Mutating a nanobody against a nuclear transport factor 2 family protein

The surface this nanobody covers spans helices, strands and loops, with aromatic and aliphatic side chains among polar ones. It belongs to a nuclear transport factor 2 family protein from Bacillales. All structures and binding outcomes here are computed predictions, not measurements.

Target sequence: MENITDSFHWSIIGKKSIQGKEKFVENLKQMKNSKVTELNIRNIITHGNTGSVNGTIILGNKKSYAFCDVYNFTSASKKSKIKELTSYVIEIS

Starting nanobody: QVQLQESGGGLVQPGGSLRLSCAASGSISDFILLGWYRQPPGKQREWVATIFFNGNTLYADSVKGRFAISRDNAKNTVYLQMNDLKPEDTAVYYCNAQVSMFASWGQGTQVTVSS

Structure prediction before any mutation:
């Protein structure tokens, strides 16, 4: 059962861009353990076809990051497919 | 505060079924991607299935039609229903939860498929 669009795109701004379902699956296969020790969600915002989550993450090596993920869907309905994900990630310590 | 604990592994005969559970210490609705991976004996860890926060799912070709990933936000739990199990499904199964490019992993649960 395939529930993402063939044109799915994930931009990690300033780092890399993953275009298409097959490249996204390749990224999942290579996923490394980041050893997240803390996750602090600040805002979760949704409106129409768009959602956003921002906050901070602390890793096991004590580095911390601020992030903002923005995601878009094909529609606002339950049957929508994820179309696009944009990630902004900034190291803060 | 992000802690994941897998359970439900065990010994099962070929053709059998198991349901794995992964309980999270935080709300799983905060994660963009939830997934299952497995590490067969003597092999590298491989991806099995992923569910997005909106319910979209993806599966590795080797498990399509046999495995189903699902989640229950009220119980902070992600599941892997494994049907028609084969000896090659023998592995330690790990769940993970991802936000942005960062992921947290559980410690794993052993699944052994043997007659």
């Amino acid at each position: 059962m395939e529930n993402i669009t063939d044109s799915f795109h994930w931009s990690i701004i300033g780092k890399k861009s993953i275009q298409g379902k097959e490249k996204f699956v390749e990224n999942l296969k290579q996923m490394k353990n980041s050893k997240v020790t803390e996750l602090n969600i600040r805002n979760i915002i949704t409106h129409g076809n768009t959602g956003s989550v921002n906050g901070t993450i602390i890793l096991g090596n004590k580095k911390s990051y601020a992030f903002c993920d923005v995601y878009n869907f094909t529609s606002a309905s339950k049957k929508s497919k994820i179309k696009e994900l944009t990630s902004y990630v900034i190291e803060i310590s | 505060q992000v802690q994941l604990q897998e359970s439900g592994g065990g010994l099962v005969q070929p053709g059998g079924s198991l349901r794995l559970s992964c309980a999270a210490s935080g709300s799983i609705s905060d994660f963009i991607l939830l997934g299952w991976y497995r590490q067969p004996p003597g092999k590298q860890r491989e991806w099995v299935a992923t569910i997005f926060f909106n319910g979209n799912t993806l599966y590795a070709d080797s498990v399509k039609g046999r495995f189903a990933i699902s989640r229950d936000n009220a119980k902070n739990t992600v599941y892997l229903q494994m049907n028609d199990l084969k000896p090659e499904d023998t592995a330690v199964y790990y769940c993970n939860a991802q936000v942005s490019m960062f992921a947290s992993w559980g410690q794993g649960t052993q699944v052994t498929v043997s007659s």

Numbering is sequential along each chain. At the start, the binder's CDR2 loop meets target I4, F24 and I82, CDR3 lies against target I57, L59 and F67, and the framework covers the helix around target L28. Mutations are always in the binder, and each mutant is built on and compared with the reference, the best design so far.

Does N56G+S100G make a better or a worse predicted binder?

Result: Neither; it stays comparable, and the reference stands. Glycine gives up the hydrogen bond from position 56 to target I82 and the serine side chain's bond to target D69. The backbone bond to D69 survives, and new bonds elsewhere may compensate.

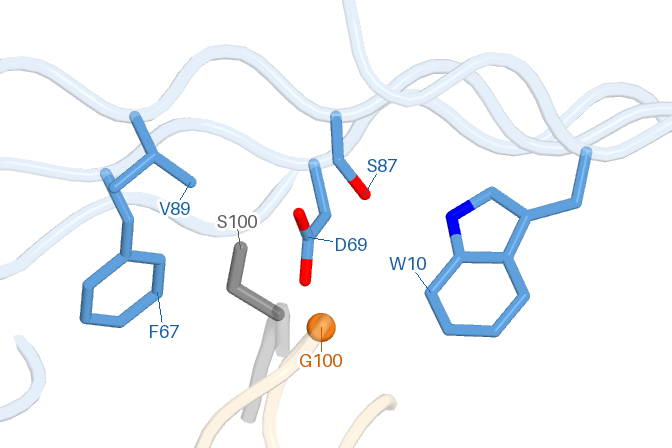
S100G beside target F67 and D69, with the old side chain gray, the new one orange and target residues blue. Each close-up shows one of several predicted models, with close polar atoms joined by dashes; the description keeps to bonds found in a majority of the models.

Is N54L+S100L+M101F a favourable change for predicted binding?

Result: No, unfavourable. Binder L54 adds target Y71, and F101 trades target K15 for K16. Binder L100 reaches target V89 but loses both hydrogen bonds to D69, possibly leaving that carboxylate poorly partnered.

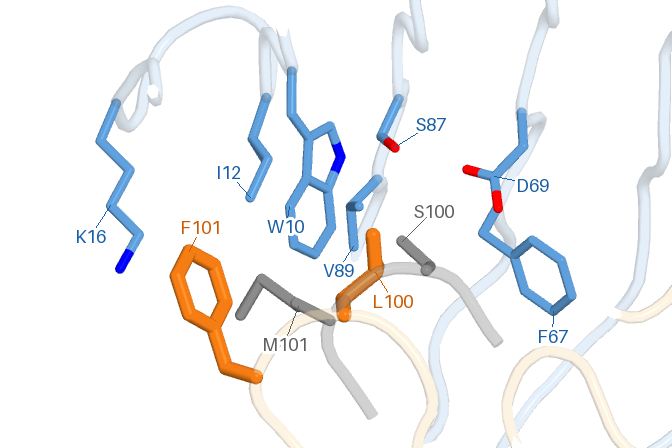
S100L+M101F near target I12, K16, D69 and V89.

Is L58P+S104R a predicted upgrade over the reference?

Result: No, it's a downgrade. Binder R104 rests against target V36, but position 58 leaves target I4, K21 and F24 for M1 and N3. Proline may cover that hydrophobic patch poorly, and it also constrains the backbone.

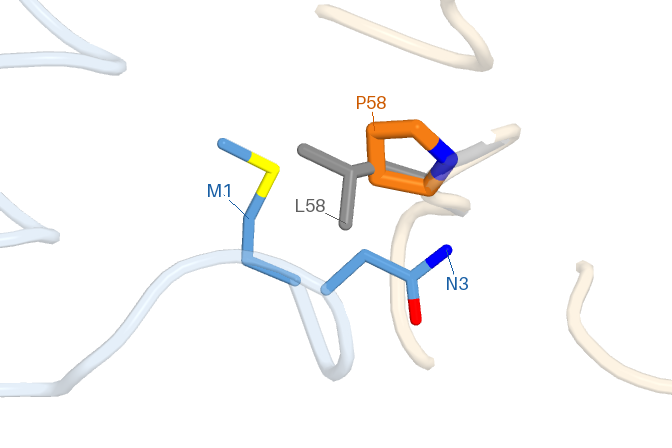
L58P near target M1 and N3, with the old binder laid onto the new pose.

Is F53W+F102Y+A103S expected to bind at least as well as the reference?

Result: No, it falls short. Both new rings keep most or all of their partners, while position 103 exchanges target M31 and S34 for a backbone bond to V36. Adding hydroxyls near nonpolar surface may be costly.

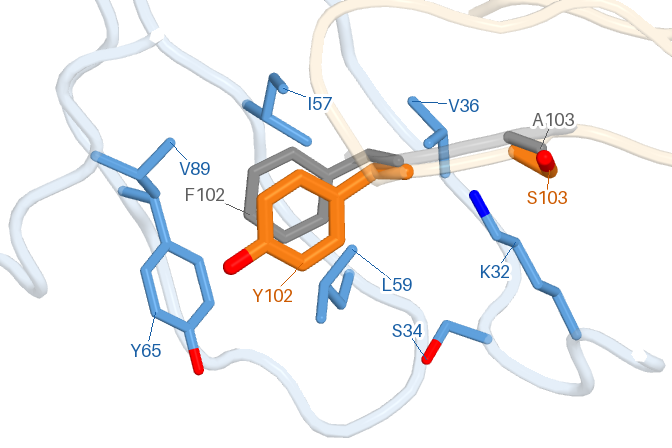
F102Y+A103S among target S34, V36, I57 and Y65.

Does F31I+F102H+S104G improve on the reference's modelled binding?

Result: No, it's a step backward. Position 31 loses target L39, and position 104 still only grazes target V36. Binder H102 keeps target I57 and L59 but loses S34, Y65 and V89, suggesting that a smaller, polar ring suits this site less well.

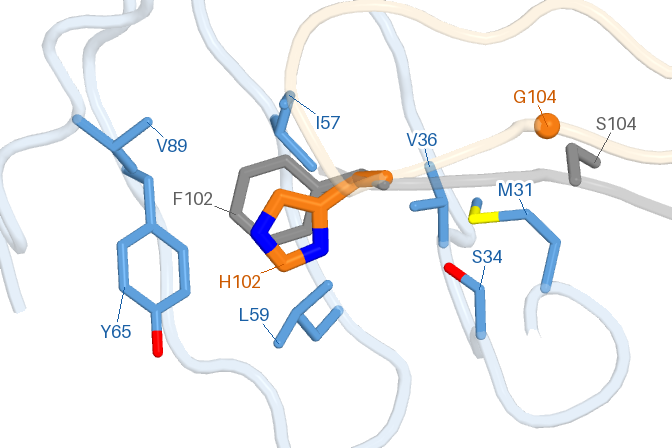
F102H+S104G near target V36, I57, L59 and Y65.

Is F52A+N54L+L58P predicted to hold onto the target as well as before?

Result: No, it holds on less well. Binder L54 adds target T46, but positions 52 and 58 both let go of target I4 and F24, and the pose shifts. The original pair probably helps seat CDR2.

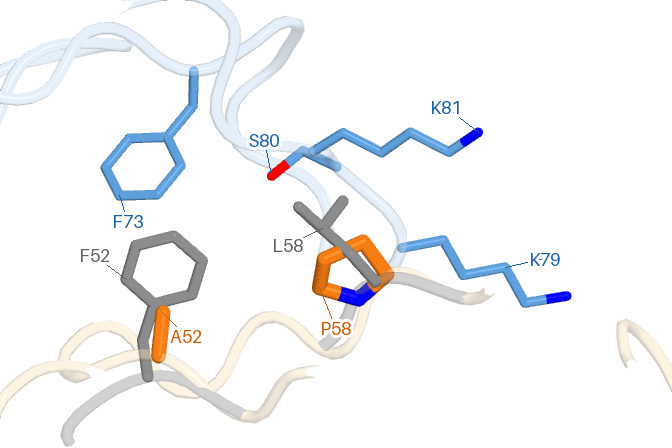
F52A+L58P near target F73 and K81, with the old binder laid onto the new pose.

Does L58S+S100E+F102L give a better or a worse binder in the prediction?

Result: A far worse binder. It has no reliable placement, so contacts cannot explain the result. Shrinking two hydrophobic side chains and putting a negative charge near target D69 are plausible causes.

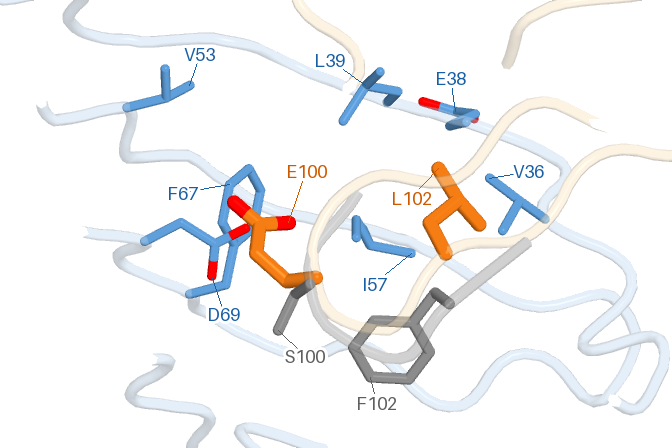
S100E+F102L laid onto the earlier design's pose, near target I57, F67 and D69.

Is N56Q+V99F+S104L favourable for computed binding?

Result: Yes, favourable, and it becomes the reference. The longer Q56 hydrogen-bonds to the backbone of target N3 as well as I82. Binder F99 sets a larger side chain against target L39, I57 and F67, and L104 settles onto target V36, which serine only brushed. Fuller hydrophobic coverage may help, though no mutation is tested alone.

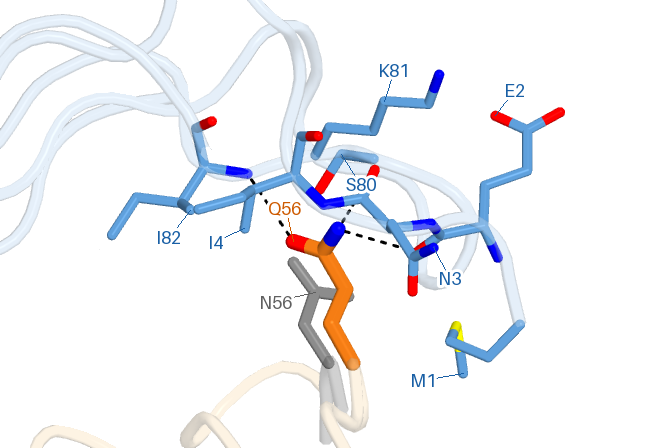
N56Q beside target N3, K81 and I82.

Does the prediction make F53G+Q56N an upgrade?

Result: No, it's a sideways move, and is not kept. Removing the ring gives up target Y71, F73 and I82, while binder N56 bonds to the backbone of target S80 instead of N3 and I82. Binder F31 picks up target F73, perhaps filling in.

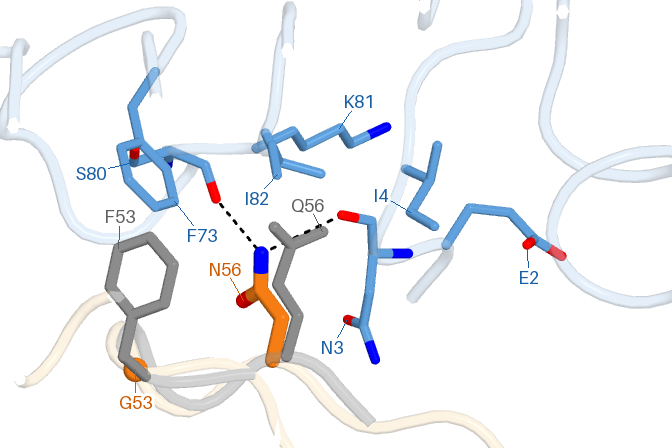
F53G+Q56N near target N3, F73, S80 and I82.

With the reference's predicted binding as the bar, does F53G+Q98T+S100A clear it?

Result: Yes, it surpasses the reference and replaces it. Position 53 again loses its contacts, T98 stays on target M31, and A100 keeps only the backbone bond to target D69. Framework Q44 and R45 gain target K32. The local contacts do not explain the gain, but the serine hydroxyl appears dispensable.

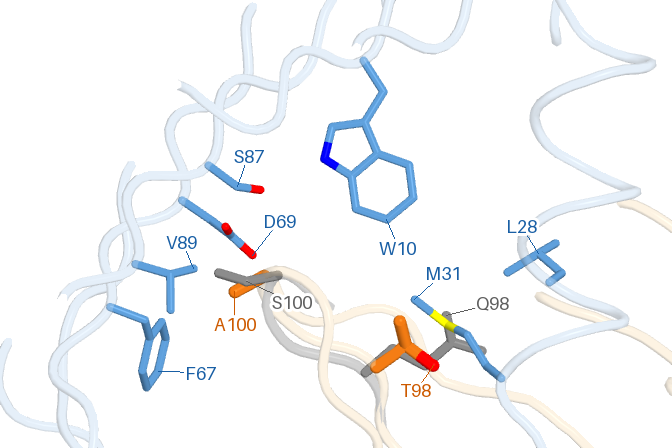
Q98T+S100A near target M31, F67 and D69.

Is F52L+G55D+L58F a predicted improvement?

Result: No, it's a step backward. Binder L52 and F58 both keep target F24 but lose I4, and D55 finds no lasting partner. Uncovering target I4 may be the cost.

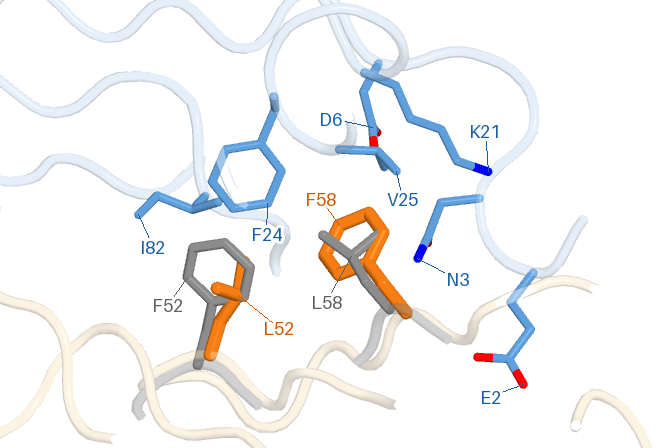
F52L+L58F near target N3, K21, F24 and I82.

Does I28W+L58H+Y59H keep the modelled hold on the target?

Result: No, it holds on far less well. Binder W28 and H59 make no stable contact, where their predecessors made only faint ones. Binder H58 keeps target I4 and gains M1 but loses K21 and F24, and the framework releases target K32. Histidine may be too polar for this patch.

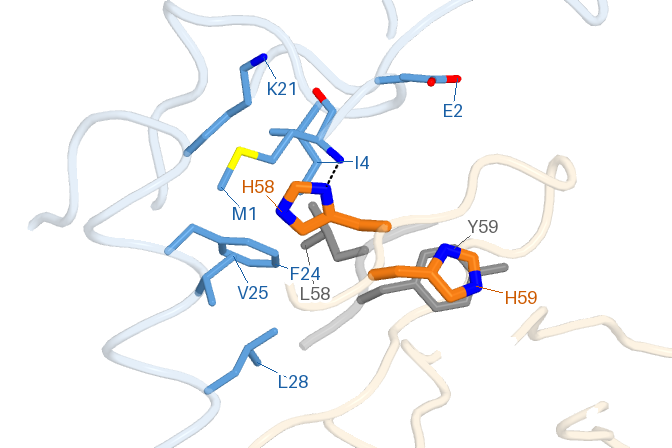
L58H+Y59H near target M1, I4, K21 and F24.

Is the binder predicted to be better or worse with F52L+N54Q+G55D?

Result: Better, and this is the new reference. Binder L52 trades target F24 for F8, keeping I4 and I82. Binder Q54 loses target F73 and S80, while the backbone of D55 bonds to target N3. F52L+G55D fares worse alongside L58F, so the difference lies in keeping L58, adding Q54, or both.

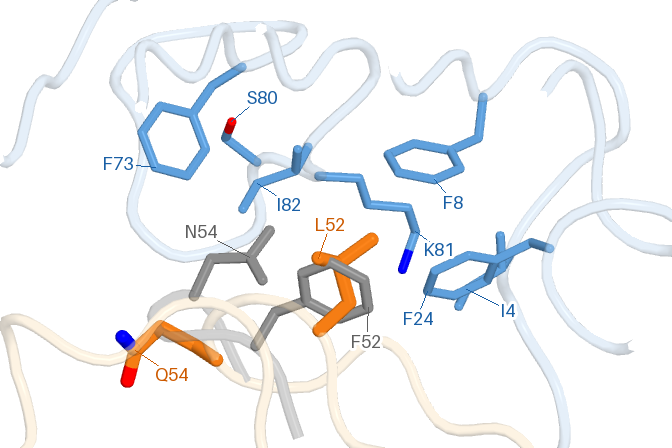
F52L+N54Q near target I4, F8, F73 and I82.

Is A100I+L104F expected to be favourable for binding?

Result: No, strongly unfavourable. The reference has A100 at target D69 and L104 on target V36, but the mutant cannot be placed with confidence. Either bulkier side chain might crowd CDR3.

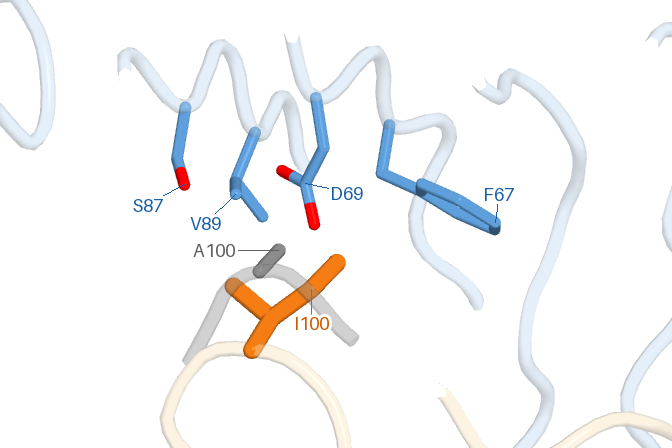
A100I beside target F67, D69, S87 and V89.

Is I32V+Q56N an upgrade in computed binding?

Result: Yes, it's an upgrade, and is carried forward. Position 32 swaps packing against target Y71 and I82 for a backbone bond to Y71, while binder S29 and F31 gain target I44. Binder N56 bonds to the backbones of both target S80 and I82. The shorter side chains may let both loops settle closer.

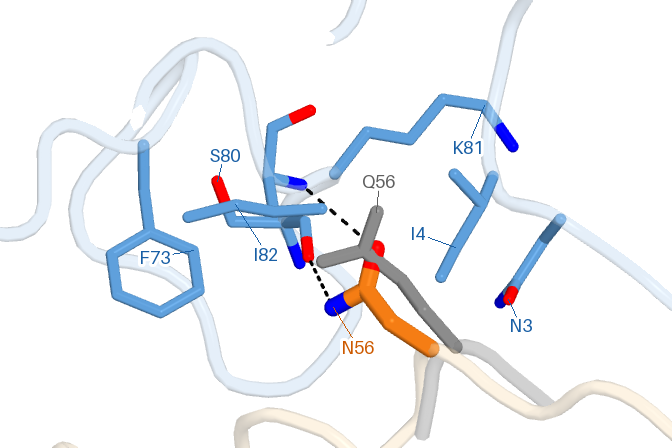
Q56N beside target I4, S80, K81 and I82.

Is L52F+Q54D+A103V predicted to hold on as well as the reference?

Result: No, far less well. Position 52 trades target Y71 for F24, position 54 moves from target K78 to F73 and I82, and V103 keeps alanine's partners. Elsewhere, binder V32 and D55 lose their backbone bonds to target Y71 and N3, which may contribute, though the contacts hardly explain so large a drop.

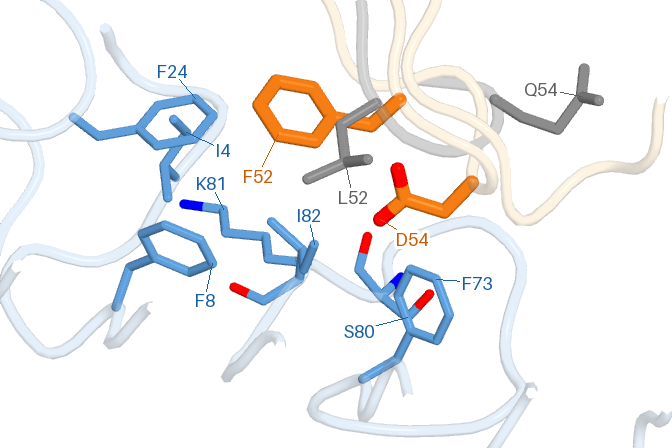
L52F+Q54D near target F24, F73 and I82.

The best design overall is the reference reached with I32V+Q56N, predicted to bind far better than the start. It carries I32V+F52L+F53G+N54Q+G55D+Q98T+V99F+S100A+S104L, with position 56 back to asparagine.

Final sequence: QVQLQESGGGLVQPGGSLRLSCAASGSISDFVLLGWYRQPPGKQREWVATILGQDNTLYADSVKGRFAISRDNAKNTVYLQMNDLKPEDTAVYYCNATFAMFALWGQGTQVTVSS

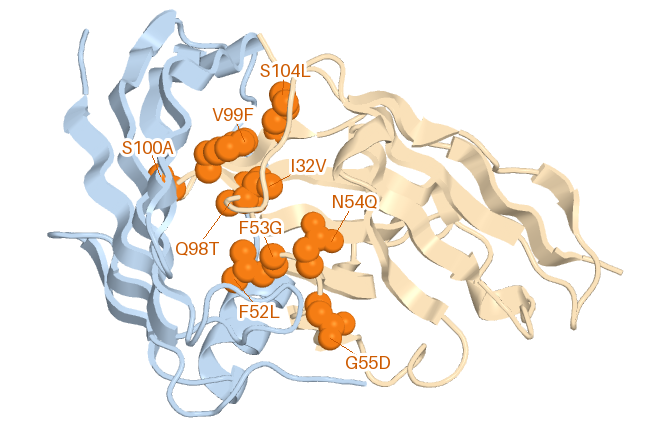
The final complex, target pale blue and binder pale orange, with side chains that differ from the start as orange spheres.

What does this target want from a binder? In CDR3, the predictions favour hydrophobic side chains: F99 on target L39 and F67, F102 among target I57, L59, Y65 and V89, and L104 on target V36. They also favour small residues at 100, whose backbone bonds to target D69, and at 103, beside target M31.

In CDR2, they favour L58 on target I4, K21 and F24, a hydrophobic residue at 52 against target I82, and an amide at 56 bonding to the target backbone. The ring at 53 appears expendable, with binder F31 covering target Y71 and F73. Framework Y37 and W47 hold the helix around target L28, though neither is varied.

The predictions argue against replacing L58, F102 or A103, and against leucine, isoleucine or glutamate at 100. Every such mutant fares worse, but each carries other mutations too, so these preferences remain inferences.